# Side-chain variants of a minibinder against ComR

## The starting design and its interface

The starting design was an 88-residue helical minibinder that lay across a largely helical surface of ComR, an HTH-type transcriptional repressor from Bacillota.

Target sequence: MGRSKEFDTDKALIQAMELFWSNGYEKTSIQDLLDVMGIHRKSLYDTFGDKHELYMEAVKRYQQIVERNIKKQLIQGSSIKEIIKNLFYMIIDNERFRKHGCLFVNMAVELSACDDEAKTRSIEHYKNIETLFYELLLQGQETGEIGANKDATMLAQYFLNSWTGIRVLGKTLNDRKVFENIIEATLSILD

Starting binder sequence: NPFLKLFGNDELRQMLKAIKVAEDAAAGKMDYYVAKLARLEAKYTLGDKDIERKIDATIAVLMGYKAEFFGLKKFAFQIRQQLKANAQ

This is the structural model for those sequences.
């Protein structure tokens, strides 16, 4: 039996996630979180634990959102090159993904040197994205779209680099043409 | 695919025609469900669990048709490679 006046925990978590995504871990105070989540301090601690625990739940929620968006791109397009293009354009077409970057990359830059959980989750994320590109490239080789002589492992690592670079650049640059040029140059390696 | 050597070139070409029909059918199904997904996305607000569930179900159906589509393309590629080998 649920409580009739209990706050929406997922909505509150998403609000916390968006604040951590835009401001980073250290710069976000508990009071900042309470203000955006619209909940009492006791409710935050009772539901999510301390700031670090809340942050890790926020990272997990972000992962779910990104995974759903990636899946949406995987089902669109009749060629592997088109699907990869769609993945890159998802980043620059979504203002939040472009302007706030990737929460995992942001976490890695801010926390990996001093936080083992952050480091582990960041490494996992990088491996997941590399695997995503590797499997797409391999599939393109299996269908004859991408030359069998190309090194799918090497190219997946390069595509991870381009993907990550756009996520970092997007936090500062606003010129869409720059991103279009990067995407086109990256895809041209498959020719 | 070594089993393709068991078939003559006319049979291989007939297989390619049948595969093309199946590819087009799978693509048509993908187009249908992509349109359904777009309508769900138009109603979606971040955190709406009911719409998220419908989106996830639609994506799962699409992933099935996508797997079929690319599997057919892979098989067609193997047949074309066999035809090329036969011409040498």
């Amino acid at each position: 039996m649920g409580r009739s006046k209990e706050f929406d925990t997922d909505k509150a978590l998403i609000q916390a996630m968006e604040l951590f995504w835009s401001n980073g871990y250290e710069k976000t105070s508990i009071q900042d979180l309470l203000d955006v989540m619209g909940i009492h301090r006791k409710s935050l601690y009772d539901t999510f634990g301390d700031k670090h625990e809340l942050y890790m739940e926020a990272v997990k929620r972000y992962q779910q959102i990104v995974e759903r968006n990636i899946k949406k791109q995987l089902i669109q397009g009749s060629s592997i090159k088109e699907i990869i293009k769609n993945l890159f354009y998802m980043i620059i077409d979504n203002e939040r993904f472009r302007k706030h970057g990737c929460l995992f990359v942001n976490m890695a830059v801010e926390l990996s040197a001093c936080d083992d959980e952050a480091k582990t989750r960041s490494i996992e994320h990088y491996k997941n994205i590399e695997t995503l590109f590797y499997e797409l490239l391999l599939q393109g080789q299996e269908t004859g779209e991408i030359g069998a002589n190309k090194d799918a492992t090497m190219l997946a690592q390069y595509f991870l680099n381009s993907w990550t670079g756009i996520r970092v650049l997007g936090k500062t640059l606003n010129d869409r043409k720059v991103f279009e040029n990067i995407i086109e140059a990256t895809l041209s390696i498959l020719d | 695919n070594p089993f393709l050597k068991l078939f003559g070139n006319d049979e291989l070409r007939q297989m390619l025609k049948a595969i093309k029909v199946a590819e087009d059918a799978a693509a048509g199904k993908m187009d249908y469900y992509v349109a359904k997904l777009a309508r769900l996305e138009a109603k979606y607000t971040l955190g709406d669990k009911d719409i998220e569930r419908k989106i996830d179900a639609t994506i799962a159906v699409l992933m099935g048709y996508k797997a079929e589509f690319f599997g057919l393309k892979k098989f067609a590629f193997q047949i074309r490679q066999q035809l090329k080998a036969n011409a040498q």

The binder's third helix supplied most of the interface. Its beginning met the target's charged Asp10, Arg61 and Arg68, its middle covered the target's hydrophobic Leu74 and Ile75, and its later turns reached the target's Ser78 loop and the stretch from Gln139 to Gly144. The binder's second helix and the loop after it added flanking contacts. All structures and effects on binding were computed rather than measured, and are at best informed estimates.

## Contacts around the target's loops

The first variant put arginine in place of Met30, a second-helix residue that only grazed the target's Ile75. The prediction flagged a possible gain in affinity over the start. Arg30 formed hydrogen bonds to the target's Ser78 and Gly77 backbone, suggesting that a long hydrogen-bond donor suited this polar loop better than methionine. The mutation was kept.

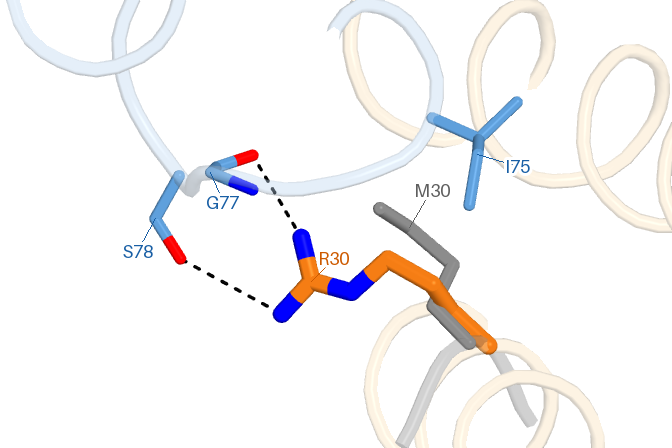
Arginine (orange) in place of binder Met30 (gray), with target Ile75, Gly77 and Ser78 in blue. In every panel, a dashed line is a polar contact in that particular model; the text follows the consensus of the predictions, so the two can differ.

Leucine was then evaluated in place of Phe77, which rested against the target's Thr143 and Gly144. This binder was predicted to bind more weakly than the best design so far. Leucine still touched Thr143 but no longer Gly144, probably because it lacked the reach and flat face of the ring. Phenylalanine stayed.

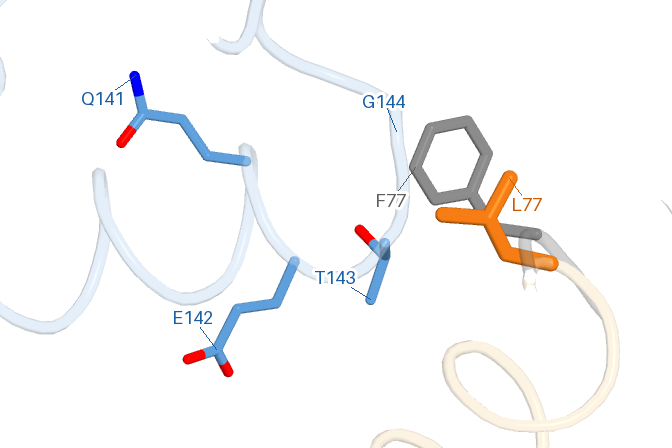
Leucine in place of binder Phe77, with target Gln141 to Gly144.

Glycine in place of Lys66 removed a side chain that touched the target's Leu74 and hydrogen-bonded to its Gln139. The modelled interface was about as stable as before. Glycine made no lasting contact, so the lysine's interactions apparently contributed little. The mutation was not retained.

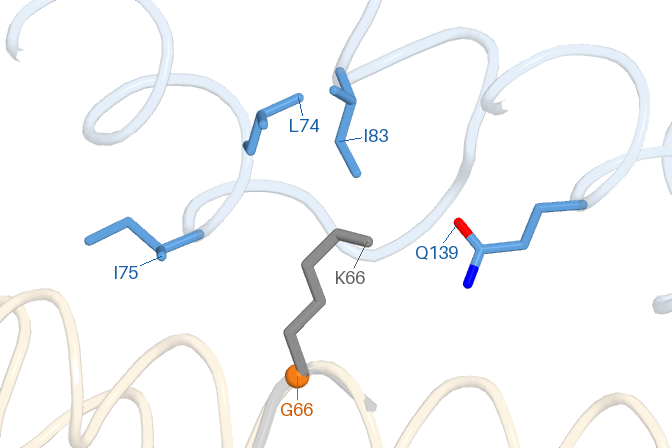
Glycine in place of binder Lys66, with target Leu74, Ile75, Ile83 and Gln139.

## The charged patch and the hydrophobic centre

Arginine in place of Lys49 altered a residue lying against the target's Asp10. The mutation was predicted to strengthen binding and was carried forward. Arg49 met the same aspartate, while farther along the helix the binder's Phe70 shifted toward the target's Glu142 and Thr143, and the binder's Arg30 lost its backbone hydrogen bond. A guanidinium group pairs well with a carboxylate, but the contacts did not clearly explain the gain.

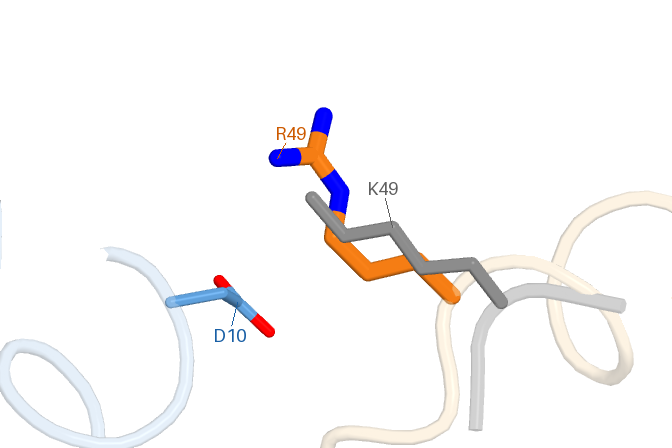
Arginine in place of binder Lys49, with target Asp10.

The next change put valine in place of Leu62, which sat against the target's Ile75. The computed outcome was a large decline in binding, and leucine stayed. Valine still touched Ile75, and the few shifts elsewhere hardly accounted for the size of the loss. Its β-branched side chain, bulky close to the backbone, may have fitted poorly in the middle of the helix.

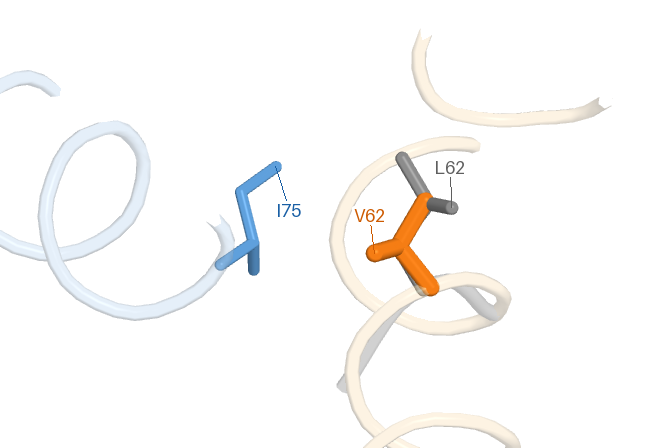
Valine in place of binder Leu62, with target Ile75.

Tryptophan was tried in place of Glu52, which formed salt bridges with the target's Arg61 and Arg68. The prediction signalled a possible loss of affinity, and the variant was set aside. The indole lay against both arginines, but the salt bridges were gone. This basic patch seemed to favor an opposite charge over added surface.

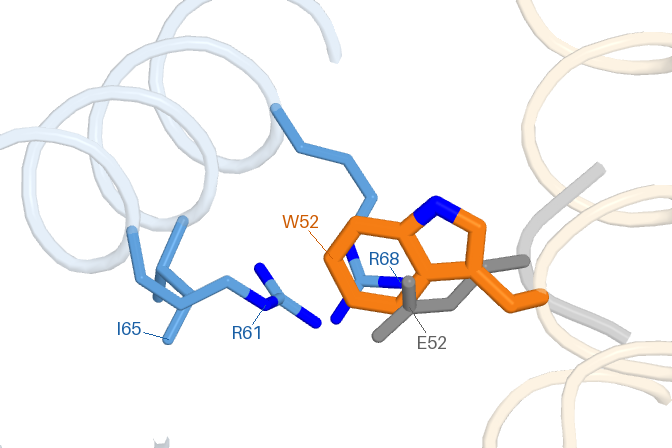
Tryptophan in place of binder Glu52, with target Arg61, Ile65 and Arg68.

Alanine in place of Leu62 shortened the side chain facing the target's Ile75. This binder was expected to bind more strongly than the best design so far, and it took that place. Alanine kept the contact, the binder's Val34 now reached Ile75 too, and its Arg30 again hydrogen-bonded to the target's Gly77 and Ser78. A small, helix-favoring residue may have let the second helix settle closer, without the awkward branching of valine.

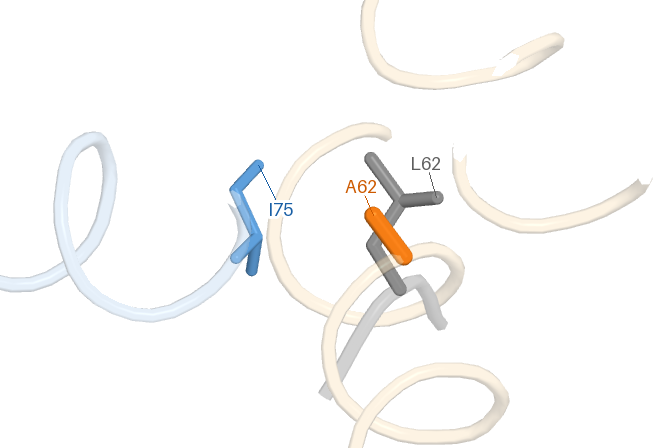
Alanine in place of binder Leu62, with target Ile75.

## The later turns of the third helix

Threonine in place of Phe77 exchanged the ring lying on the target's Thr143 and Gly144 for a short polar group. The resulting interface was modelled as less stable, and the mutation was dropped. Threonine touched Thr143 and hydrogen-bonded to its backbone but, like leucine, missed Gly144. The new bond apparently could not replace the ring's coverage.

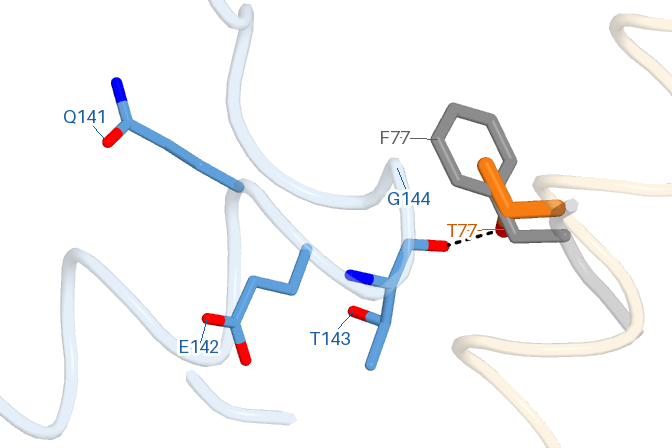
Threonine in place of binder Phe77, with target Gln141 to Gly144.

Valine in place of Phe69, a neighbour of the target's Ser78, was predicted to leave binding essentially as it was. Valine had no persistent partner, and the binder's Arg30 lost its hydrogen bonds while its Phe70 gained contact with the target's Glu142 and Thr143. Either the ring mattered little or these shifts offset one another. Phe69 remained.

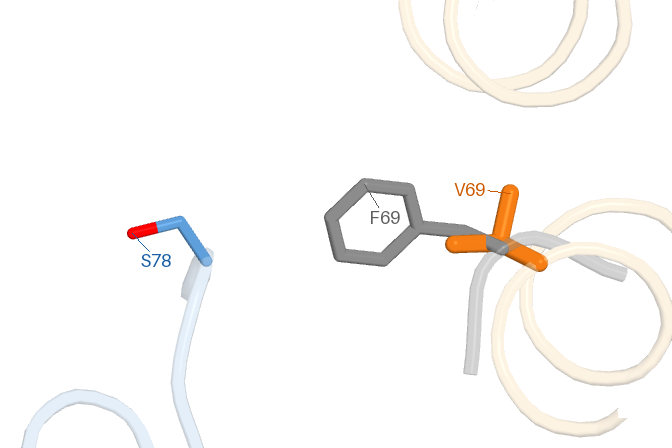
Valine in place of binder Phe69, with target Ser78.

Another variant put tyrosine in place of Phe77, again over the target's Thr143 and Gly144. The computed result was no appreciable change in binding, so phenylalanine was retained. Tyrosine preserved both contacts, supporting the inference that the aromatic ring was what mattered here.

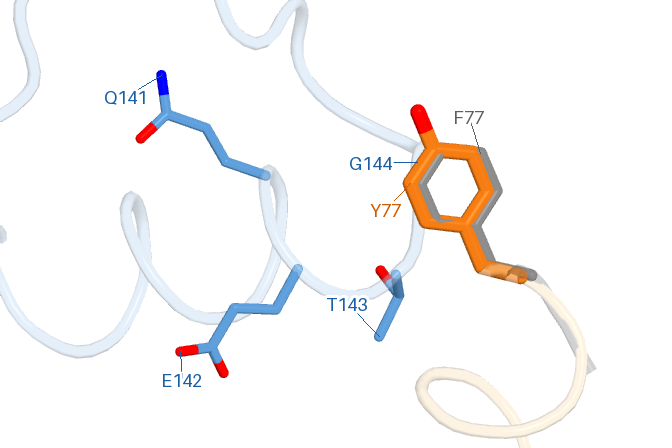
Tyrosine in place of binder Phe77, with target Gln141 to Gly144.

Arginine in place of Lys74, which leaned on the target's Glu142, was flagged as probably neutral for predicted affinity. Arginine made the same contact and nothing shifted elsewhere, suggesting that either long basic side chain would serve. Lysine was kept.

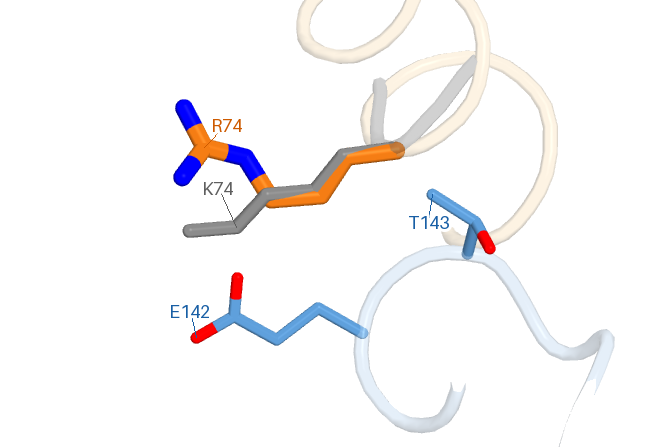
Arginine in place of binder Lys74, with target Glu142 and Thr143.

## The binder's loop and the body of the third helix

Histidine was evaluated in place of Leu46, a loop residue touching the target's Ile14 and Ile65. This binder was predicted to bind about as strongly as the best design so far and was not adopted. Histidine instead hydrogen-bonded to the target's Asp8 and touched its Asp10 and Lys11, while the binder's Arg49 lost its salt bridge to Asp10. The new polar contacts may have balanced those lost.

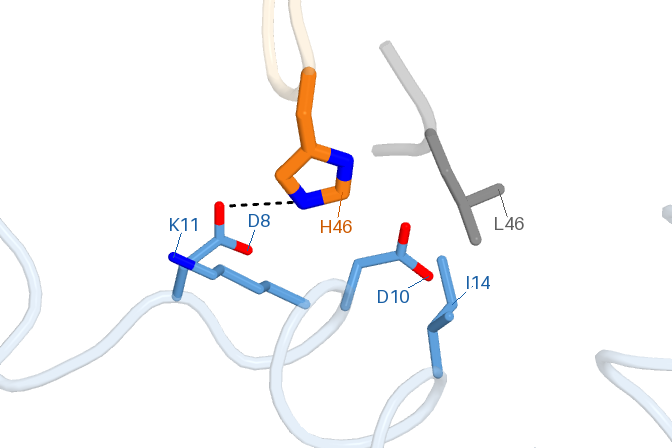
Histidine in place of binder Leu46, the old binder overlaid on the new pose, with target Asp8, Asp10, Lys11 and Ile14.

A double variant carried methionine in place of Ile55, which contacted the target's Arg68, and glutamine in place of Lys66, which by then only brushed the target's Leu74, Ile75, Ile83 and Gln139. The predicted interface was more stable, and both mutations were carried forward. Met55 stayed on Arg68, while Gln66 lay against Ile75 and hydrogen-bonded to the target's backbone at Leu74 and Gly77. The amide's bonds and methionine's greater helix preference were both plausible causes, but neither mutation was tested alone.

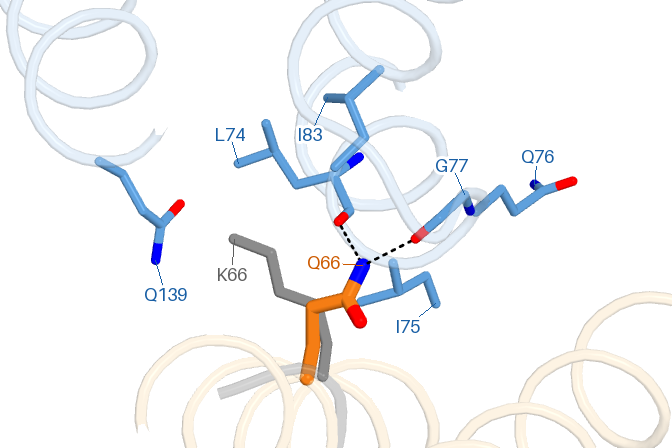
Glutamine in place of binder Lys66, with target Leu74 to Gly77, Ile83 and Gln139.

Another pair combined glutamate in place of Arg49, which bridged to the target's Asp10 and touched its Arg61, with phenylalanine in place of Ile59, which met the target's Lys71 and Lys72. Predicted binding weakened, and neither was kept. Glu49 held no steady contact, Phe59 lay on the target's Lys71 and Ile75, and the binder's Glu52 lost its salt bridge to Arg61. Repulsion between Glu49 and Asp10 may have contributed, although the bulkier Phe59 could equally have been responsible.

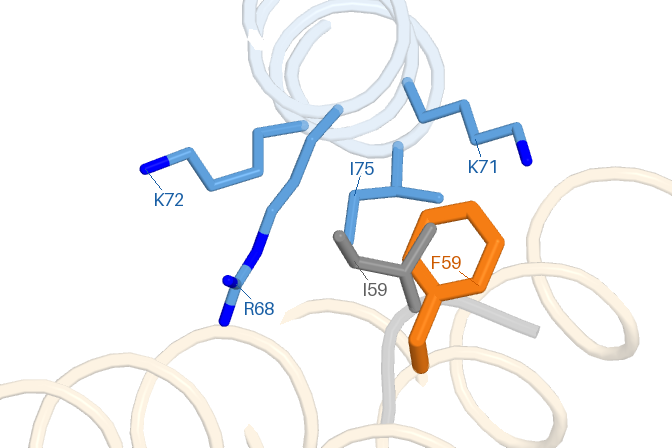
Phenylalanine in place of binder Ile59, with target Arg68, Lys71, Lys72 and Ile75.

Proline was introduced in place of Leu46, the loop's contact with the target's Ile14 and Ile65. Modelled binding showed no real change, and leucine stayed. Proline touched only Ile14, which implied that the contact with Ile65 was dispensable.

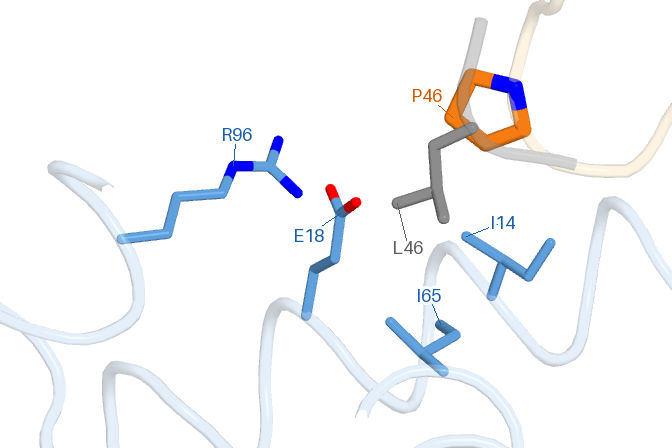
Proline in place of binder Leu46, with target Ile14, Glu18, Ile65 and Arg96.

Glutamate in place of Leu46 brought a charge to the same pair of target isoleucines. The prediction indicated little effect on affinity, and leucine was again retained. Glutamate touched Ile14 and formed a salt bridge with the target's Arg96, but also approached its Glu18, so attraction and repulsion may have cancelled.

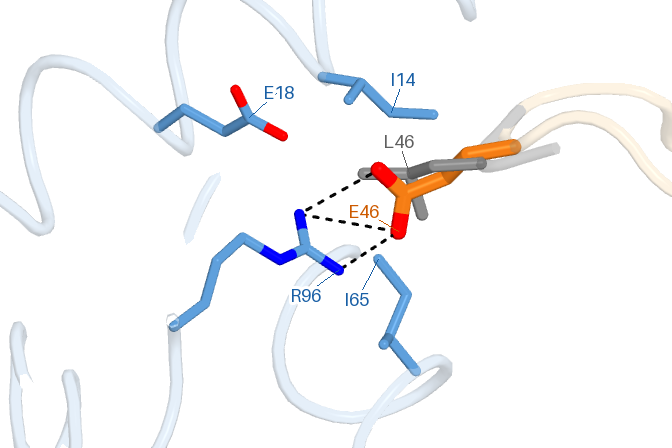
Glutamate in place of binder Leu46, with target Ile14, Glu18, Ile65 and Arg96.

## The interface as a whole

The best design overall carried Arg30, Arg49, Met55, Ala62 and Gln66. It ranked far above the start in predicted binding, and its interface was modelled with confidence.

Final binder sequence: NPFLKLFGNDELRQMLKAIKVAEDAAAGKRDYYVAKLARLEAKYTLGDRDIERKMDATIAVAMGYQAEFFGLKKFAFQIRQQLKANAQ

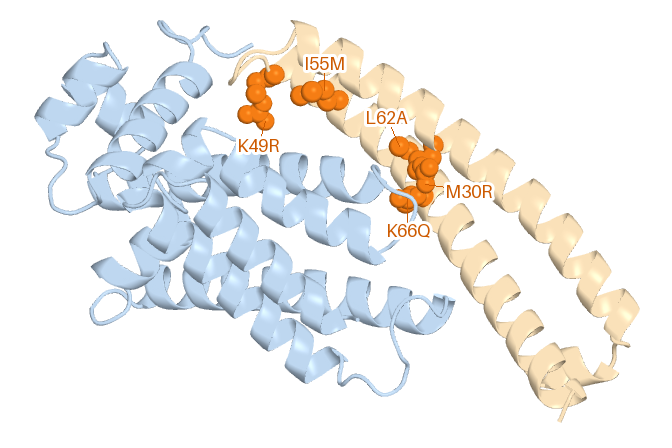
The final complex, with the target pale blue, the binder pale orange and side chains that differ from the start as orange spheres.

The predictions favored a binder whose third helix matched the changing chemistry of ComR along its length. At the charged patch, this meant arginine at binder position 49, beside the target's Asp10, and glutamate at 52, between its Arg61 and Arg68. At the centre, it meant a small alanine at 62 against the target's Ile75, with methionine at 55 and glutamine at 66 supported only as a pair. The target's loops were best met by arginine at 30, donating hydrogen bonds, and an aromatic ring at 77. The binder's Glu41 and Asp56 supplied further salt bridges and its Phe70 broad packing, though none was varied.

Binder positions 46, 69 and 74 tolerated the substitutions tried without predicted benefit. The predictions disfavored valine at 62 most strongly, and also the loss of the ring at 77, tryptophan in place of the acid at 52, and glutamate at 49 combined with phenylalanine at 59.